The surface this nanobody covered on its target, a transposase, was made of helices and the loops beside them. It mixed greasy side chains with charged ones and included a stretch of exposed backbone. All the structures and outcomes described here were predicted by computer, and none was measured.

The target sequence: MPPRNEALPTVMRRLAAGKMLMEGASVSDVAAQLHISENTVRKYRALMNEGGLESLRQMSVGGRSSVLDEAAMEWIAAALRGPASIHGFPSDAWTSNRLRELIRSRFGVSYSRVYTWQIATNLGLGHRLTKSRK

The starting nanobody: EVQLVESGGGTVQPGGSLRLSCEVSGTVSSIRSSGWDRQAPGKQRELVATITSGGTTGYADSVKGRFAISRDKDKNTVYLEMNNLKPEDTAVYYCDVPYLRPGTGILSISWGQGTQVTVSS

Co-folded model of the target and the binder:
């Protein structure tokens, strides 16, 4: 752990975790050194395996605290007006789950199904979604 | 700050081909996912092609089999190969790249200035 006159920014901590993992450090060692949970370290390892250090640099802060701006909402609206198949889904229909996955894959943020449905409703496009199923 | 420069547009006859490029630079490190949009005069911007971080591609029905999106992560560049062009493909073409505004928690999309494609006899 570096000396503490200042806290590491979240991005710097993620990149530090990624470098330790590349050098062969265990999940438990990374978690202990950087004061983060082992579950968080496993999440970073999965992202590292998918797209290297750049996946960690681009990772959003996560959760509902991340906010989509007007440009991002406009992009989502354009997506909803078109078929879901443009975005790699196996059919043209939209659901709350597909919109949630679109937002996660495009922006790196995971919203609840309820909040995701509200996004579509606020855009005037709620009718484009079929109701979620189990 | 993210900067995008689209290039490769021009005027071609129907049936012609063009290859568009989108170079991404600035403080954003690498392209995770991206797409190509187009906007014809008097119409809304529409999504034409997408590529995911894993490389899965998708296309609007109007361009399937004629357009191909690809990416070179080493050069931070996204491409759109356009074949068998038709007059209805005439538009300004934009690439799009999502990004997180530094220090704000705000998620956005960047588009470049666009490149004109004109298909005329």
């Amino acid at each position: 752990m570096p000396p503490r006159n200042e806290a590491l920014p979240t991005v710097m901590r993620r990149l530090a975790a990624g470098k330790m993992l590349m050098e062969g450090a265990s999940v438990s060692d990374v978690a202990a050194q950087l004061h983060i949970s082992e579950n968080t370290v496993r999440k970073y390892r999965a992202l590292m395996n998918e797209g290297g250090l750049e996946s960690l640099r681009q990772m959003s802060v996560g959760g509902r605290s991340s906010v989509l701006d007007e440009a991002a909402m406009e992009w989502i609206a354009a997506a909803l007006r078109g078929p879901a198949s443009i975005h790699g889904f196996p059919s043209d229909a939209w659901t709350s789950n597909r919109l949630r996955e679109l937002i996660r894959s495009r922006f790196g943020v995971s919203y609840s199904r309820v909040y995701t449905w509200q996004i579509a409703t606020n855009l005037g496009l709620g009718h484009r979604l079929t109701k979620s199923r189990k | 700050e993210v900067q995008l420069v689209e290039s490769g547009g021009g005027t071609v006859q129907p049936g012609g081909s063009l290859r568009l490029s989108c170079e991404v630079s600035g403080t954003v490190s690498s392209i995770r996912s991206s797409g190509w949009d187009r906007q014809a005069p008097g119409k809304q911007r529409e999504l034409v092609a997408t590529i995911t971080s894993g490389g899965t591609t998708g296309y609007a029905d109007s361009v399937k089999g004629r357009f191909a999106i690809s990416r070179d992560k080493d050069k931070n560049t996204v491409y759109l190969e356009m074949n068998n062009l038709k007059p209805e493909d005439t538009a300004v073409y934009y690439c799009d790249v999502p990004y997180l505004r530094p220090g704000t928690g705000i998620l956005s999309i960047s588009w470049g200035q666009g490149t004109q494609v004109t298909v005329s006899s």

Residues are numbered sequentially along each chain, with no antibody numbering scheme. At the start, the binder's CDR3 loop ran along target residues Ser66 to Asp69 and reached across to Arg106 and Phe107, while its framework rested on the helix carrying target Trp75. Every substitution was made in the binder, on the best design so far.

The first variant, R32N with R101F and L107Q, was predicted to bind about as well as the start. Binder position 32 had no steady contact either way. Phe101 gave up the salt bridge to target Asp69, while Gln107 kept leucine's backbone hydrogen bonds and most of its packing, and added a bond to the backbone of target Phe107. The pose shifted and new hydrogen bonds formed elsewhere, so gains may have offset losses. The starting design stayed.

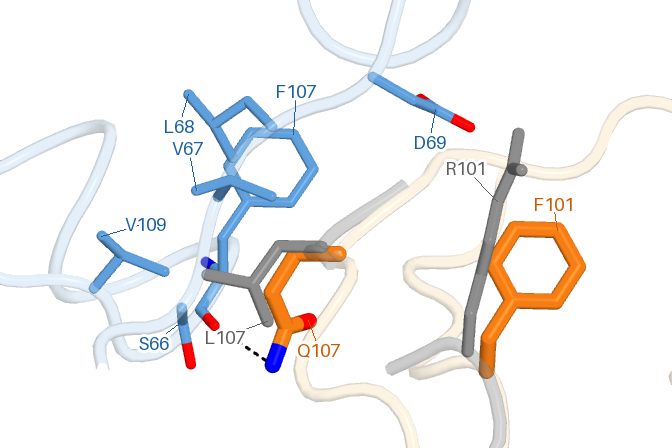
L107Q and R101F near target Ser66 to Asp69, Phe107 and Val109, with the old binder laid onto the new pose, old side chains in gray, new ones in orange and target residues in blue. Only one of the repeated predictions is pictured each time, with dashes for its possible hydrogen bonds; some don't hold up in repeat predictions, and the text doesn't count them.

With G105N and I106T, predicted affinity increased. Binder Gly105 had offered only a backbone hydrogen bond to target Val67. Asparagine kept it, bonded to the backbone of target Ser65 and lay against Ser66. Binder Thr106 touched target Val67 as well as Asp69. Small polar side chains plausibly suited this exposed loop, though the credit could not be divided between them. Both were carried forward.

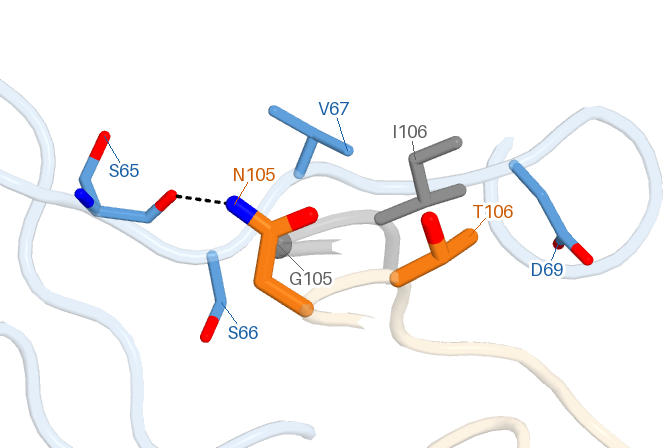
G105N and I106T beside target Ser65, Ser66, Val67 and Asp69.

Y59F came out on par with the best design so far in predicted binding. Binder Tyr59 had only grazed target Ser85 and Ile86, and phenylalanine still grazed Ile86. The hydroxyl apparently did little, and tyrosine stayed.

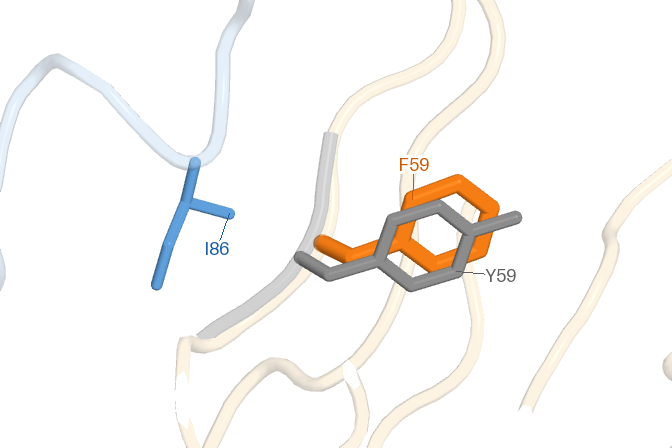
Y59F next to target Ile86.

After P98W, the binder was expected to show a large loss in affinity. Its Pro98 had nestled against target Arg106 and Phe107, but with tryptophan the complex could not be modelled with confidence. The likeliest reading was that the big ring had no room there. The substitution was dropped.

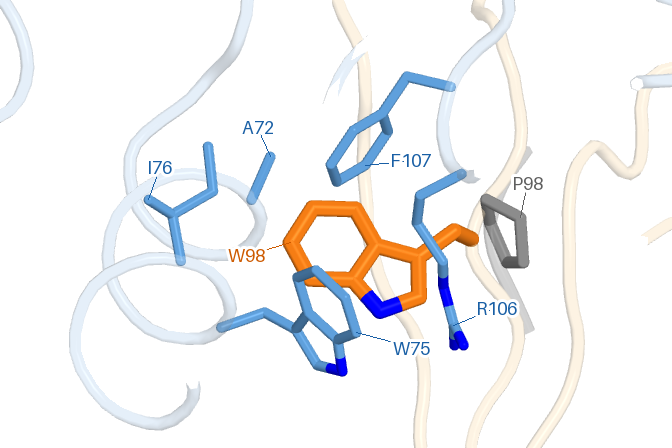
P98W laid onto the earlier design's pose, among target Ala72, Trp75, Ile76, Arg106 and Phe107.

S29H with Y59I moved predicted binding in neither direction. Binder position 29 lost a faint touch on target Glu54, and Ile59 merely brushed target Ile86. The pose shifted and binder Asn105 no longer leaned on target Ser66, at no evident cost. Neither substitution was kept.

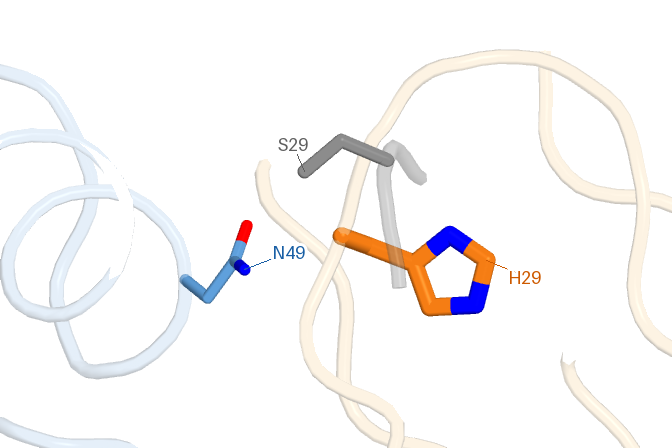
S29H near target Asn49, with the old binder laid onto the new pose.

The T52Y variant was predicted to bind the target better. Threonine, in the binder's CDR2, had hardly reached target Ser105. Tyrosine lay against target Trp75, His87, Leu102, Ser105 and Arg106, and hydrogen-bonded to His87. A long aromatic ring with a polar tip seemed well matched to this partly greasy, partly polar patch. The pose adjusted, with binder Ser33 replacing Ser34 as a hydrogen-bond partner of target Arg106, and binder Thr50 trading its bond to target Ile86 for packing on Arg106. This became the best design so far.

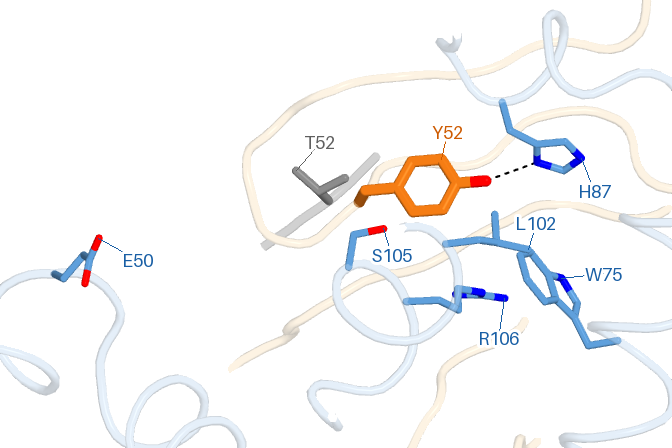
T52Y with target Trp75, His87, Leu102, Ser105 and Arg106.

With S29N, modelled affinity matched that of the best design so far. Neither serine nor asparagine at this binder position held any steady contact with the target, and serine stayed.

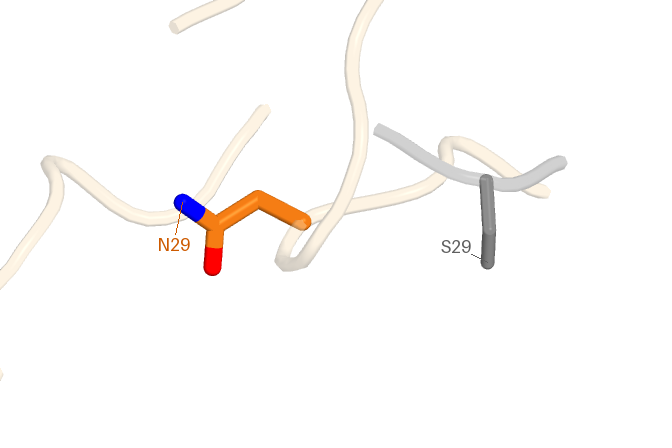
S29N, with the old binder laid onto the new pose and no target residue close enough to draw.

G58N with T106I gave a poorer predicted binder. Binder Gly58 had sat lightly against target Ile86, His87 and Gly88. Asparagine bonded to the backbone of the latter two and pressed on His87, but binder Tyr52 lost its packing on target Trp75, His87 and Leu102. Meanwhile, binder Ile106 lacked threonine's contact with target Val67. The new bonds may have come at the tyrosine's expense, though either substitution could have been responsible. Both were discarded.

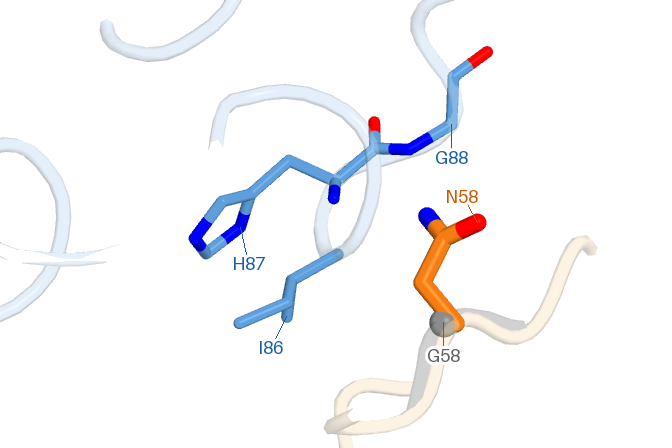
G58N beside target Ile86, His87 and Gly88, with the old binder laid onto the new pose.

After G58R, expected affinity fell steeply. Arginine bonded to the backbone of target His87 and rested on His87 and Gly88, yet binder Tyr59 lost a backbone hydrogen bond it had by then formed with target Ile86. Both side chains tried at position 58 had added contacts locally while others disappeared nearby, suggesting that glycine let this strand sit close to the target. Glycine stayed.

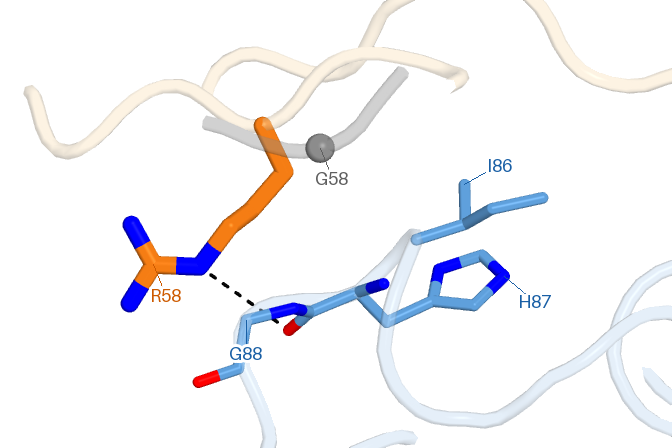
G58R beside target Ile86, His87 and Gly88.

For P98A, R101K and P102A together, predicted binding went up. Binder Ala98 sat on target Arg106 and Phe107 as proline had, Lys101 preserved the salt bridge to target Asp69, and position 102 still had no steady partner. Elsewhere, binder Ser33 gained a bond to the backbone of target Arg106 and binder Ile109 reached target Ala71, while Tyr52 slipped off target Trp75. These modest changes did not clearly explain the gain, although removing two prolines may have let CDR3 settle differently. All three were carried forward.

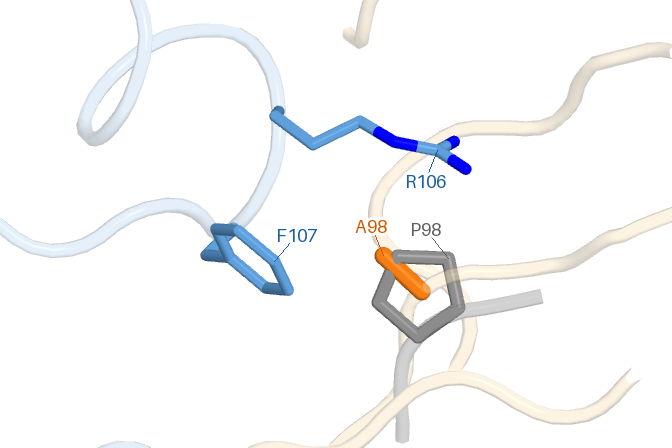
P98A against target Arg106 and Phe107.

The variant with S29L, Y59H and K101Y was predicted to bind less well. Binder Leu29 found no steady partner, His59 lost the backbone bond to target Ile86, and Tyr101 gave up the salt bridge to target Asp69. Either loss might have mattered, although an aromatic ring at 101 had been tolerated in the first variant, alongside different substitutions. None of the three was kept.

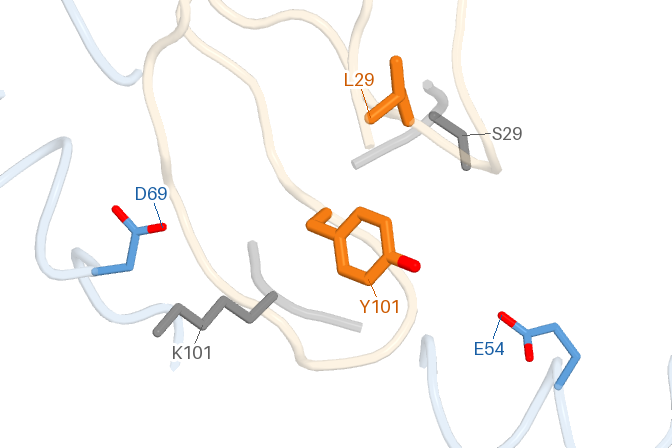
S29L and K101Y with target Glu54 and Asp69.

With A98W, computed affinity decreased sharply. Alanine had fitted against target Arg106 and Phe107, and tryptophan again left no reliable model of the complex. The same result in a different background strengthened the inference that this binder position had little space. Alanine stayed.

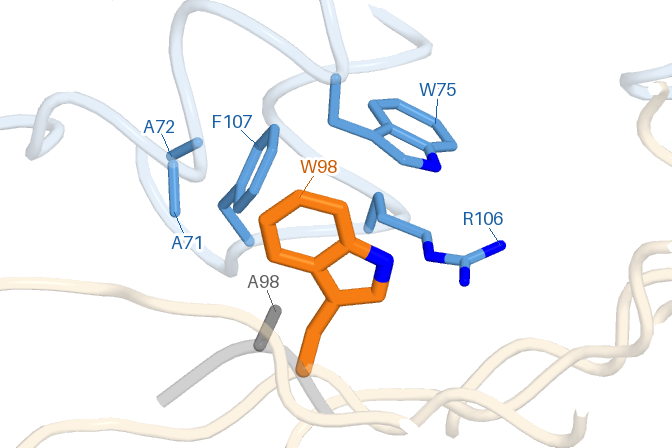
A98W among target Ala71, Ala72, Trp75, Arg106 and Phe107.

Y52S with K101R and T106I made a weaker predicted binder than the best design so far. Binder Ser52 kept none of tyrosine's contacts with target His87, Leu102, Ser105 and Arg106. Arg101 maintained the salt bridge to target Asp69, and Ile106 again missed target Val67. The pose shifted, and binder Leu47, Tyr59 and Asn105 each lost a contact. The missing ring was the obvious suspect, but it was not tested alone, and the set was dropped.

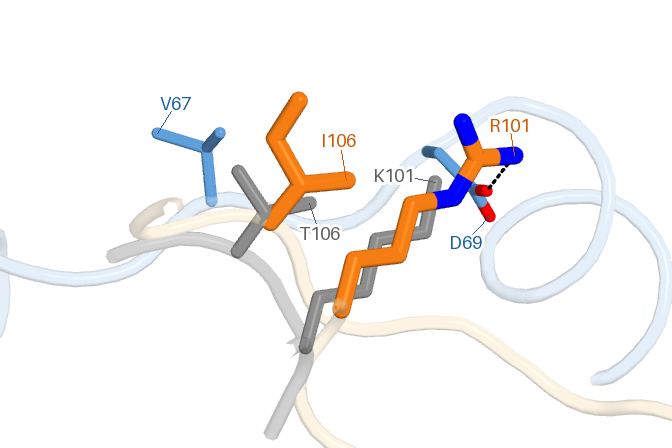
T106I and K101R beside target Val67 and Asp69.

After S29H alone, the binder was expected to bind about as before. Histidine, like serine, made no lasting contact, consistent with position 29 lying outside the working interface. Serine stayed.

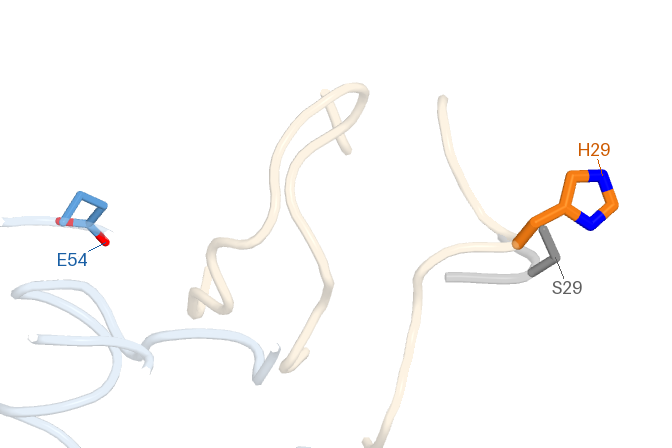
S29H near target Glu54.

For L100T, K101I and S108V, predicted binding went far down. Binder Thr100 lost leucine's light touch on target Ser66. More strikingly, Ile101 removed the salt bridge to target Asp69, and Val108 replaced serine's hydrogen bond to that same residue with plain packing. Binder Thr106 also came away from it, and Asn105 lost a hydrogen bond to target Ser66. Swapping a carboxylate's polar partners for greasy neighbors was probably costly, and all three substitutions were discarded.

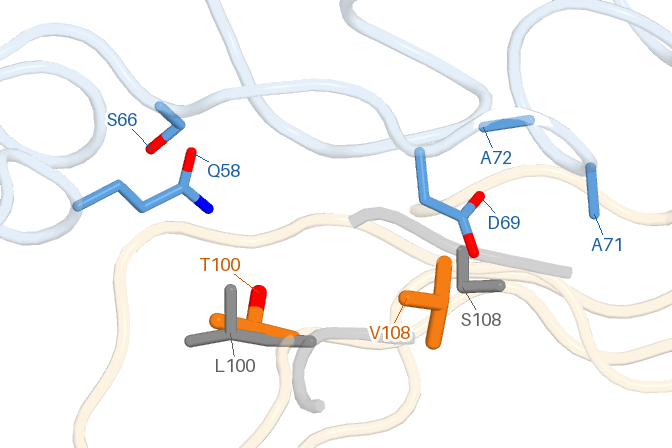
S108V and L100T near target Ser66, Asp69, Ala71 and Ala72.

The variant combining Y52H, Y59G and I109L was predicted to bind more weakly. Binder His52 reached only target Ser105, a fraction of the patch tyrosine had covered. Gly59 lost the backbone bond to target Ile86, and Leu109 held target Trp75 and Phe107 but let go of Ala71. Each substitution thinned the interface, so none could be singled out, and none was kept.

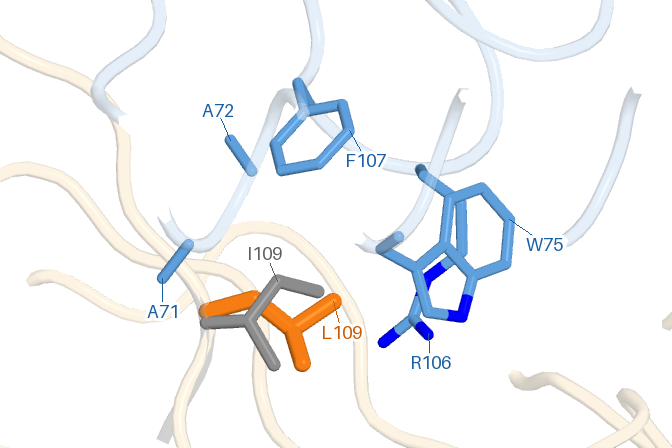
I109L among target Ala71, Ala72, Trp75, Arg106 and Phe107.

With A98P and N105G, modelled affinity decreased. Both restored starting residues. Binder Pro98 touched target Arg106 and Phe107 just as alanine had, but Gly105 reduced asparagine's network with target Ser65, Ser66 and Val67 to a backbone bond with Ser66. Binder Arg32, Ser33 and Ile109 also lost contacts, though Ile109 picked up target Ala72. The result fitted a useful role for asparagine without separating it from the proline's effect, and the pair was dropped.

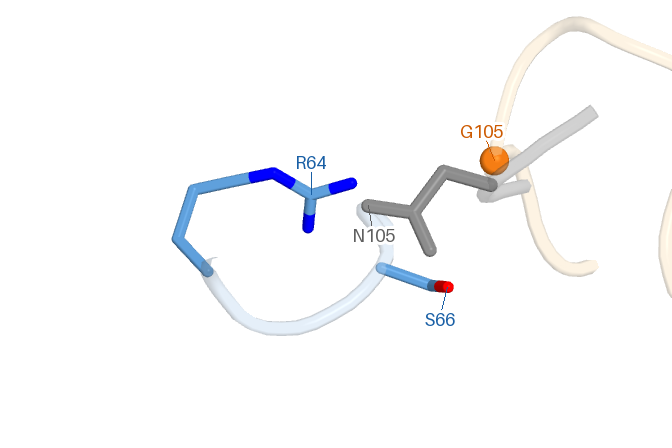
N105G near target Arg64 and Ser66, with the old binder laid onto the new pose.

The best design overall carried T52Y, P98A, R101K, P102A, G105N and I106T. It was predicted to bind far better than the start, with a confidently modelled interface.

Its sequence: EVQLVESGGGTVQPGGSLRLSCEVSGTVSSIRSSGWDRQAPGKQRELVATIYSGGTTGYADSVKGRFAISRDKDKNTVYLEMNNLKPEDTAVYYCDVAYLKAGTNTLSISWGQGTQVTVSS

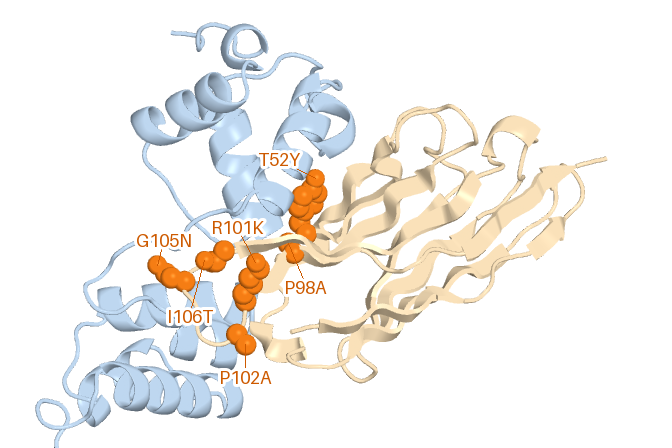
The whole final complex, with the target in pale blue, the binder in pale orange and side chains that differ from the start as orange spheres.

The predictions favored a binder that followed the target's Ser65 to Asp69 loop closely. Binder Leu107 paired with its backbone and packed on target Leu68, Phe107 and Val109, with small polar Asn105 and Thr106 alongside. Target Asp69 appeared to prefer polar company, supplied by a positive charge at binder position 101 and a hydroxyl at 108. Target Arg106 was held by binder Asp96 and Ser33, while greasy Leu47 and Ile109 covered target Trp75. The clearest single gain came from tyrosine at binder position 52, spanning target His87, Leu102, Ser105 and Arg106.

The predictions also favored keeping binder position 98 small and position 58 a glycine. They argued against tryptophan at 98, arginine at 58, and combinations that shrank Tyr52 or stripped target Asp69 of both polar partners. Position 29 offered no predicted gain, and new contacts were of little use when established ones nearby were lost.